User: How can an antibody grip a site where greasy side chains lie among acids and lysines, across both helices and loops? The target is protein translation factor SUI1 homolog from Saliceae.

Target: MSEFDNAIPTAFDPFAEANAEDSGAGTKDYVHVRVQQRNGRKSLTTVQGLKKDYSYNKILKDLKKEFCCNGTVVQDPELGQVIQLQGDQRKNVSSFLVQAGIVKKENIKIHGF

Starting Fv: VH: EVQLVQSGAEVKKPGASVKVSCKASGYTFTRAAMHWVRQAPGQGLEWMGRIIPILGEPNYAQKFQGRVTMTRDTSISTAYMELSRLRSDDTAVYYCARHIFDYWGQGTLVTVSS VL: QSVLTQPPSVSEAPRQRVTISCSGSSSNFERIDVHWYQQLPGKAPKLLIYYNNERAAGVSDRFSGSKSGTSASLAISGLQSEDEADYYCAAEALNSPATVFGGGTKLTVL

Here is the predicted structure of the unmutated complex.
Amino acid sequence: MSEFDNAIPTAFDPFAEANAEDSGAGTKDYVHVRVQQRNGRKSLTTVQGLKKDYSYNKILKDLKKEFCCNGTVVQDPELGQVIQLQGDQRKNVSSFLVQAGIVKKENIKIHGF
Amino acid sequence: EVQLVQSGAEVKKPGASVKVSCKASGYTFTRAAMHWVRQAPGQGLEWMGRIIPILGEPNYAQKFQGRVTMTRDTSISTAYMELSRLRSDDTAVYYCARHIFDYWGQGTLVTVSS
Amino acid sequence: QSVLTQPPSVSEAPRQRVTISCSGSSSNFERIDVHWYQQLPGKAPKLLIYYNNERAAGVSDRFSGSKSGTSASLAISGLQSEDEADYYCAAEALNSPATVFGGGTKLTVL
Repeated sequence: MSEFDNAIPTAFDPFAEANAEDSGAGTKDYVHVRVQQRNGRKSLTTVQGLKKDYSYNKILKDLKKEFCCNGTVVQDPELGQVIQLQGDQRKNVSSFLVQAGIVKKENIKIHGF
Repeated sequence: EVQLVQSGAEVKKPGASVKVSCKASGYTFTRAAMHWVRQAPGQGLEWMGRIIPILGEPNYAQKFQGRVTMTRDTSISTAYMELSRLRSDDTAVYYCARHIFDYWGQGTLVTVSS
Repeated sequence: QSVLTQPPSVSEAPRQRVTISCSGSSSNFERIDVHWYQQLPGKAPKLLIYYNNERAAGVSDRFSGSKSGTSASLAISGLQSEDEADYYCAAEALNSPATVFGGGTKLTVL
């Protein structure tokens, strides 16, 4: 109680980012939403970086139903689990993830806009 | 026509638990996170936690960790908040509120008195 | 010290304009979106402004929001007696799903 109370600023800041030095990567935990153009085929939207302990299959089920599209969860050797959706669903999936509380607006990056 | 309808007021003794329900209608329940916010008499709004209905995954404010449980039943579009080991300073109106933009339940007064 | 700070009360005459401030102390606050809620006496809060400056459906254009640096503002023009309420700003914490509410501002229309 005594020395801890008086020695160091004890401000908790709910708006602070993680310290890059302590976390290593610094800007971790972004969710990346991308579109892949495939030669002669329809576009593919990928969602990378959702929390690993979330059920990707439950999320995918609702995304497919909401957007009436095909999709799958794939395992990438470097990226881990990645949700793939048929078509350019970048705007739709980003809005859905934020509204559902799965990803915070400031933690999602939409590429190709 | 989105509505969040909460269970009725409750009077509890210290040490008891209370479970408040919030039934959603007018939208697809799993499309939005559900938050719980309380307001003591004459005081401001205090965030208690939220649940992701797709996943059933709650997150709690540190102040309530260990005393609060947030759950949902997707088959009846209902979220629940249970607060245990009640104290007199838990007397408040408890609200559910839908994530992002827009809708709050009518509030549930919980009075904790001996 | 990263609490959202609002003045406890403001007052202004009918048909005039009032501004309610919401200040954060963190350097990251300019990256944080602010929402505004109106709470009429005895009622649940109602969303007015989301993501700094977007009006919710059905909200009069007399209400507007802005944000600059570590401060956000709610402006109400053409004040009416029915605008008497408590007004709250809110923002999501950066590294958690928590929502932080300001202390609230009581608006009186004199």

Advisor: It has to cover nonpolar surface while leaving charged groups with partners or water. Every structure and binding effect here is computed, not measured. Numbering runs sequentially along each chain; H: and L: mark the binder's heavy and light chains, and target residues have no prefix. A change carries forward only when its design becomes the parent sequence.

User: What does H:I54E do in CDR-H2?

Advisor: Predicted affinity is far lower. Isoleucine rests against K58, I59, D62 and F96. Glutamate gives up that packing and brings a negative charge near D62, which probably repels it.

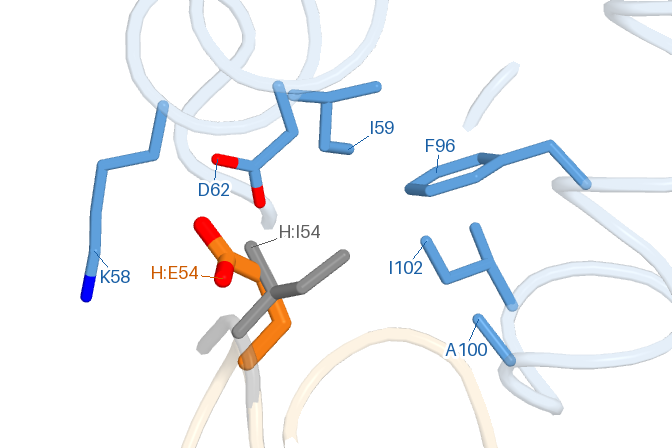
H:I54E near K58, I59, D62 and F96, with the old side chain gray, the new one orange and target residues blue. Each close-up shows one of several predicted models, with close polar atoms joined by dashes; a bond that most other predictions lack is treated as absent in the text.

User: And L:S26Y+L:I32E+L:S96T?

Advisor: This design scores below the parent sequence. Both CDR-L1 positions lose hold of F15, the hydrogen bond to D13 goes, and the pose shifts. L:T96 keeps the backbone bond to K104. Uncovering F15 may be the cost, though no change is isolated.

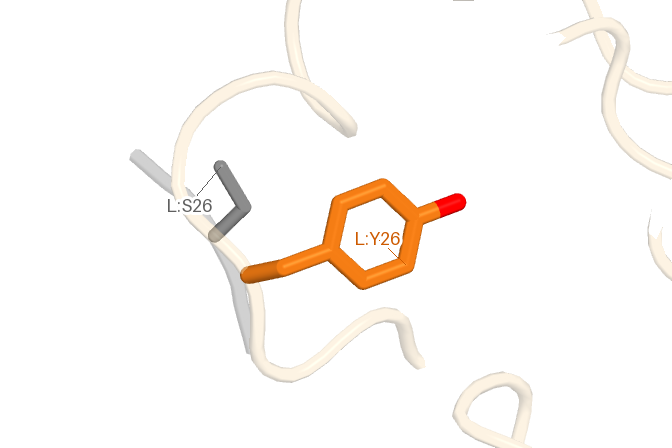
L:S26Y, with the old binder overlaid on the new pose and no target residue close enough to draw.

User: How about H:R31Q+H:I54Y+L:E92N?

Advisor: It is much less likely to bind, by the model. The changes replace the salt-bridge partner of E66, an isoleucine lying against the helices and an acid near E106. The antibody cannot be placed reliably, so new contacts offer no explanation.

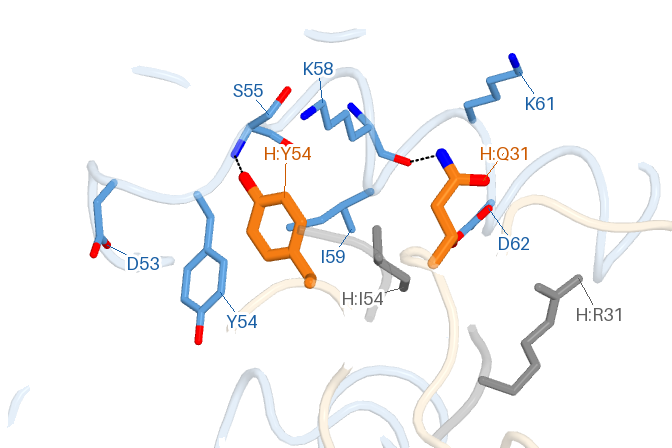
H:I54Y+H:R31Q, shown with Y54, K58, I59 and D62.

User: What about L:I32V?

Advisor: Predicted affinity is about the same. The shorter valine still meets F15, and L:N28 gains packing on that residue as L:S26 loses it.

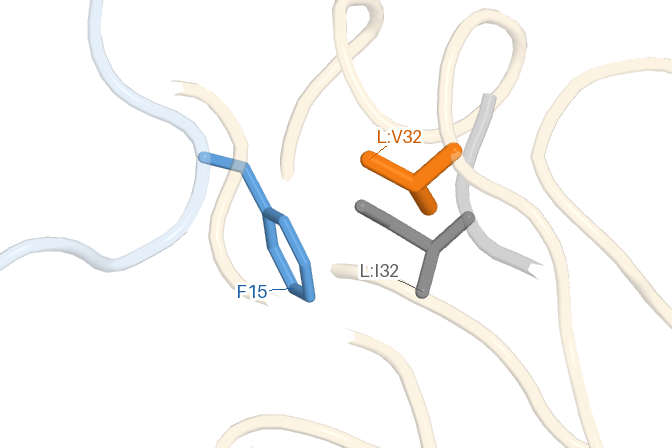
L:I32V beside F15.

User: Does L:Y51Q in CDR-L2 matter?

Advisor: It is computed to be neutral. Tyrosine leans on K105 while glutamine only grazes it, suggesting that this contact contributes little.

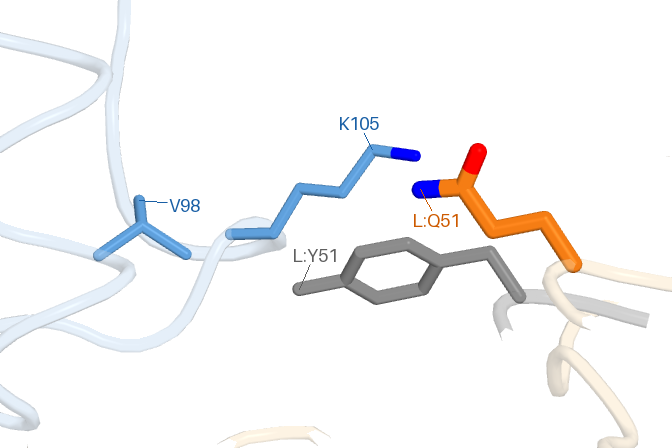
L:Y51Q near V98 and K105.

User: What happens with H:R31H in CDR-H1?

Advisor: It scores about level with the parent sequence. Histidine loses the E66 salt bridge but keeps the packing against E66 and F96 and the backbone bond to A100. The bridge seems dispensable here.

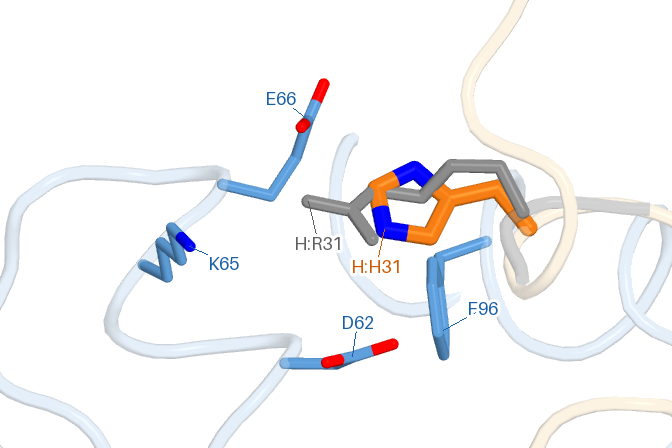
H:R31H near D62, K65, E66 and F96.

User: And H:A33V, in the same loop?

Advisor: This change is predicted to improve binding and joins the parent sequence. The backbone bond to Q99 stays, while valine's extra methyl groups reach A100 and G101. Glycine has no side chain, so it plausibly leaves room that valine fills better than alanine.

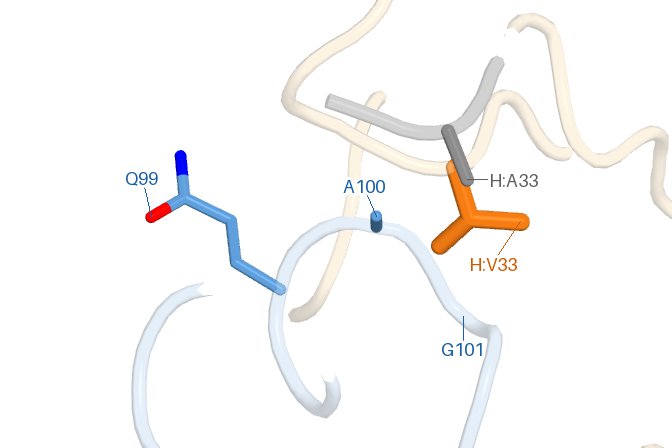
H:A33V beside Q99, A100 and G101.

User: What does H:T30Y do?

Advisor: It is computed to be unfavorable. Threonine hydrogen-bonds to D62, whereas tyrosine lies against D62 and F96. The ring is probably poor compensation for taking a polar partner from the carboxylate.

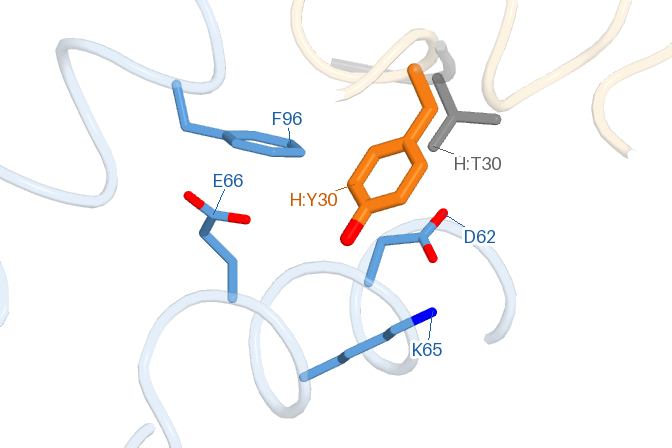
H:T30Y near D62, K65, E66 and F96.

User: How does L:L94Y fare in CDR-L3?

Advisor: Predicted binding is essentially unchanged. Tyrosine keeps the E106 contact but loses F15 packing and the backbone bond to P14, and L:N95 also loses contacts. Why these losses are tolerated is unclear.

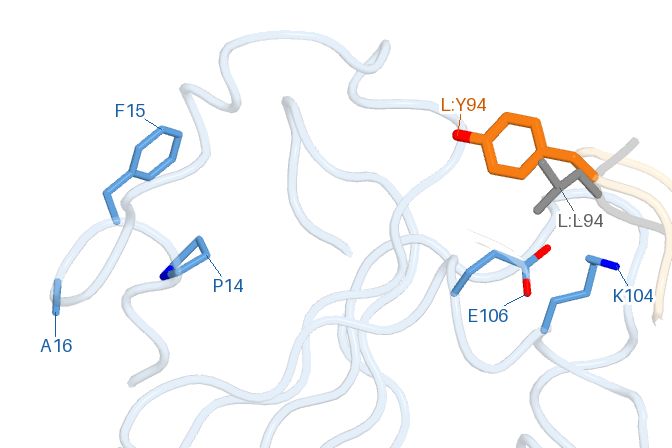
L:L94Y with P14, F15 and E106.

User: What about H:A32F in CDR-H1?

Advisor: Predicted affinity is higher, and this becomes the parent sequence. Alanine hardly reaches Q99 and A100; phenylalanine settles against Q99, and H:R31 gains a hydrogen bond to it. Fuller engagement of that glutamine likely explains the gain.

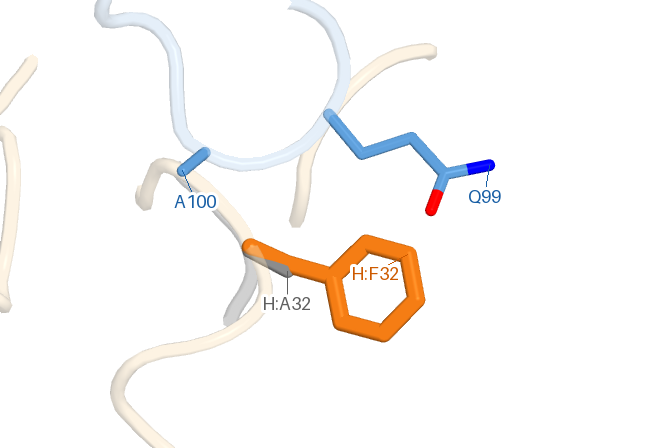
H:A32F beside Q99 and A100.

User: And H:L55W in CDR-H2?

Advisor: It scores far below the parent sequence. Tryptophan keeps leucine's contacts with Y54 and I59 and adds S55, but H:V33 loses G101, H:I52 loses I102 and H:I54 loses I59. The bulky ring may pry its neighbors away.

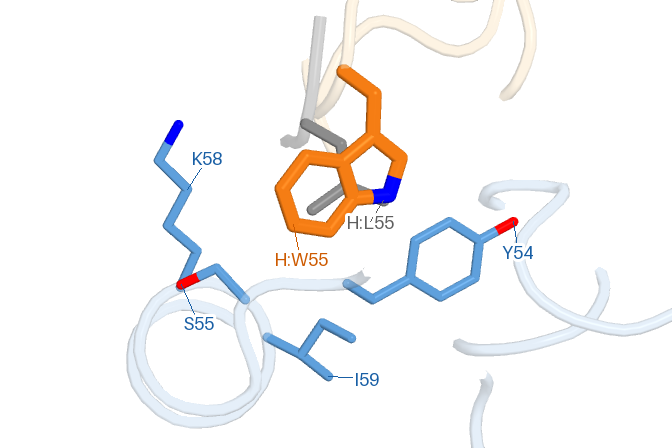
H:L55W near Y54, S55, K58 and I59.

User: What comes of H:R31V?

Advisor: This is predicted to impair binding. Valine still touches E66 and F96 but lacks the salt bridge and the Q99 hydrogen bond, and H:I54 loses I59 and F96. Since histidine manages without the bridge in the starting design, the lost Q99 bond or valine's short, branched shape may matter more.

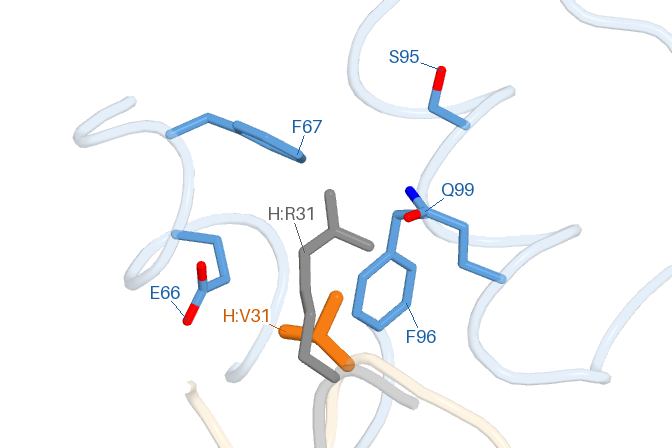
H:R31V near E66, F96 and Q99.

User: What does H:L55A do?

Advisor: Predicted affinity is much lower. Alanine touches Y54 but no longer I59, and H:I52 again loses I102. Together with the tryptophan result, this suggests a space suited to leucine's size.

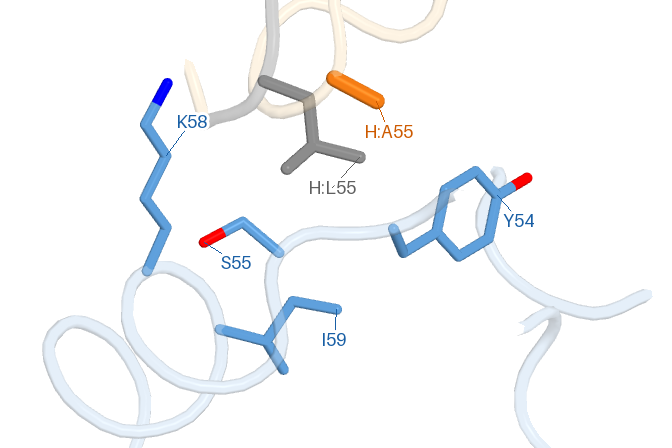
H:L55A near Y54, S55, K58 and I59.

User: How about H:R31M+L:A91F+L:L94W?

Advisor: The design is less likely to bind, by the model. Methionine drops arginine's side-chain bonds to E66 and Q99. In CDR-L3, L:F91 adds P14 and L:W94 adds A16 and E106, but L:L4 and L:V100 lose F15. Crowding could contribute, though the changes cannot be separated.

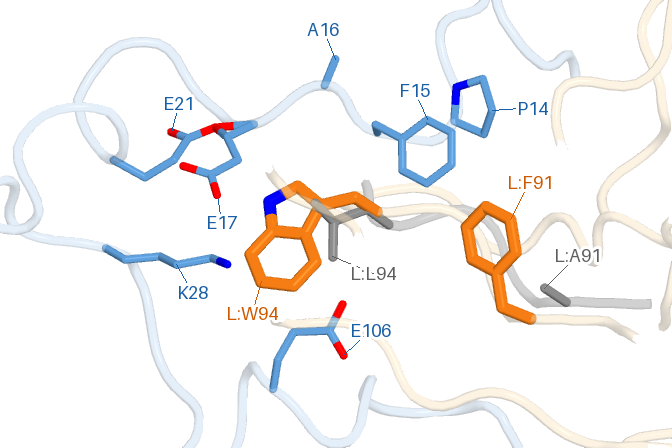
L:L94W+L:A91F with P14, F15, A16, E17 and E106.

User: And H:R31T+H:L55W+L:S96G?

Advisor: It is computed to be strongly unfavorable. Threonine lacks the same arginine bonds, while L:G96 keeps its backbone bond to K104. Tryptophan reaches I102, but nearby heavy-chain residues release G101 and I102. H:L55W, very costly alone, may account for much of this.

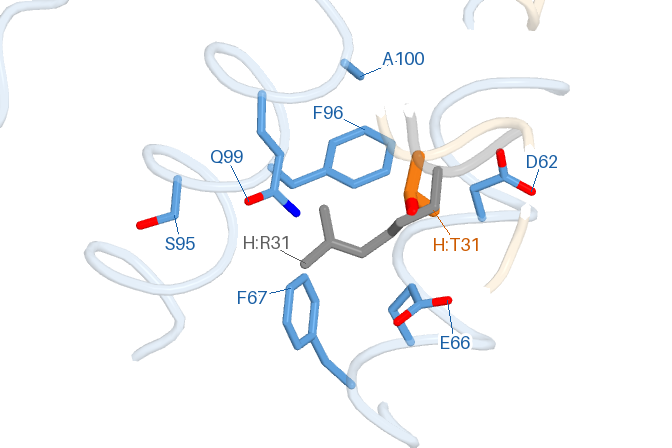
H:R31T near E66, F96, Q99 and A100.

User: What about H:E57I+H:H99F+L:L94Y?

Advisor: This scores above the parent sequence and replaces it. In CDR-H2, isoleucine sits against Y54, which glutamate only brushes. In CDR-H3, phenylalanine keeps Q99 and adds V98. L:Y94 retains P14 and F15, trading E17 packing for a hydrogen bond to K28. Added nonpolar contact plausibly helps, and L:L94Y alone is neutral in an earlier parent sequence, but no single change can take the credit.

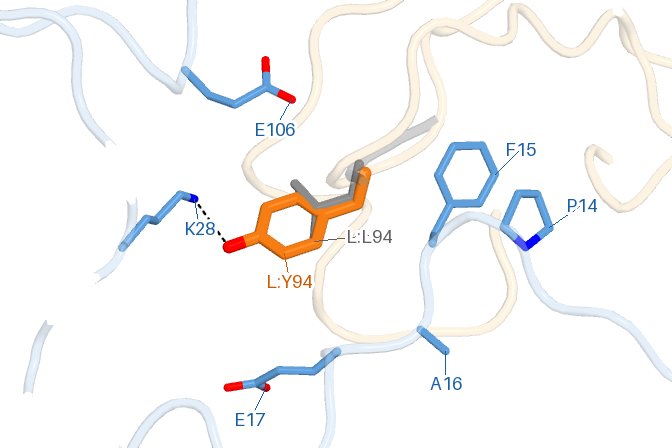
L:L94Y with P14, F15, E17 and K28.

User: What does H:F32L do?

Advisor: Predicted affinity hardly moves, so phenylalanine stays. Leucine also rests against Q99, suggesting that nonpolar bulk suffices without an aromatic ring.

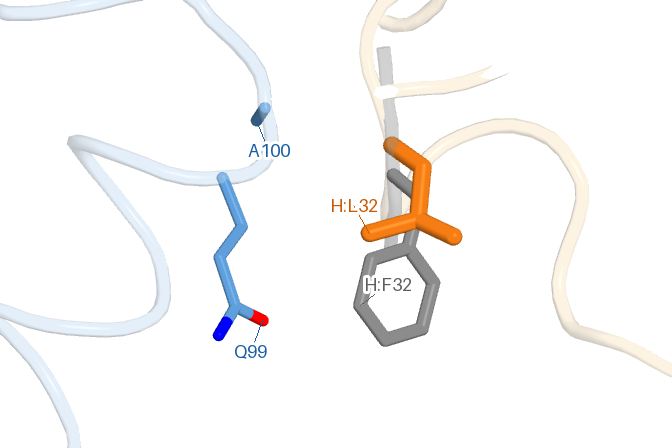
H:F32L beside Q99 and A100.

User: Which design is best overall?

Advisor: The one carrying H:A32F+H:A33V+H:E57I+H:H99F+L:L94Y. It scores far above the start, and its interface is predicted with confidence.

Final Fv: VH: EVQLVQSGAEVKKPGASVKVSCKASGYTFTRFVMHWVRQAPGQGLEWMGRIIPILGIPNYAQKFQGRVTMTRDTSISTAYMELSRLRSDDTAVYYCARFIFDYWGQGTLVTVSS VL: QSVLTQPPSVSEAPRQRVTISCSGSSSNFERIDVHWYQQLPGKAPKLLIYYNNERAAGVSDRFSGSKSGTSASLAISGLQSEDEADYYCAAEAYNSPATVFGGGTKLTVL

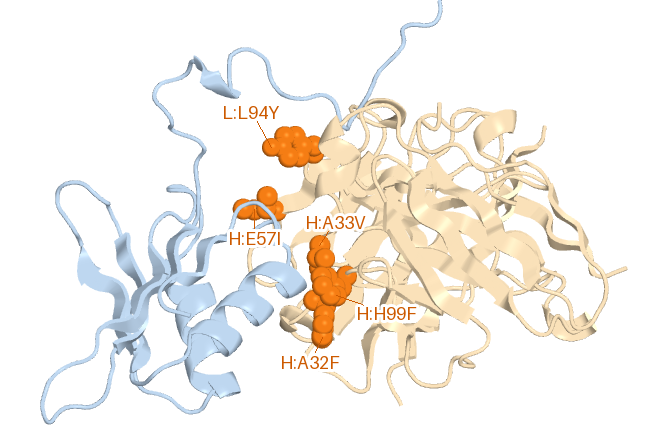
The whole final complex, with the target pale blue, the binder pale orange and side chains that differ from the start as orange spheres.

User: So what does this target want from a binder?

Advisor: The predictions favor closely fitted nonpolar side chains on the heavy chain. Around V98 to G101, that means valine at H:33 and phenylalanine or leucine at H:32. Around Y54, I59 and F96, it means keeping H:I54 and H:L55. H:I57 and H:F99 extend these patches, though their support comes only from a combined design. At the acidic edge, H:T30 supplies a hydrogen bond to D62, and arginine suits H:31 beside E66, with histidine tolerated in the starting design.

On the light chain, the modelled interface surrounds F15 with L:L4, L:I32, L:A91 and L:V100, while CDR-L3 backbone bonds hold P14 and K104. L:51 tolerates glutamine, and L:94 accepts leucine or tyrosine.

The predictions disfavor an acid at H:54, a much larger or smaller residue at H:55, tyrosine at H:30, valine at H:31, and combinations that strip contacts from F15.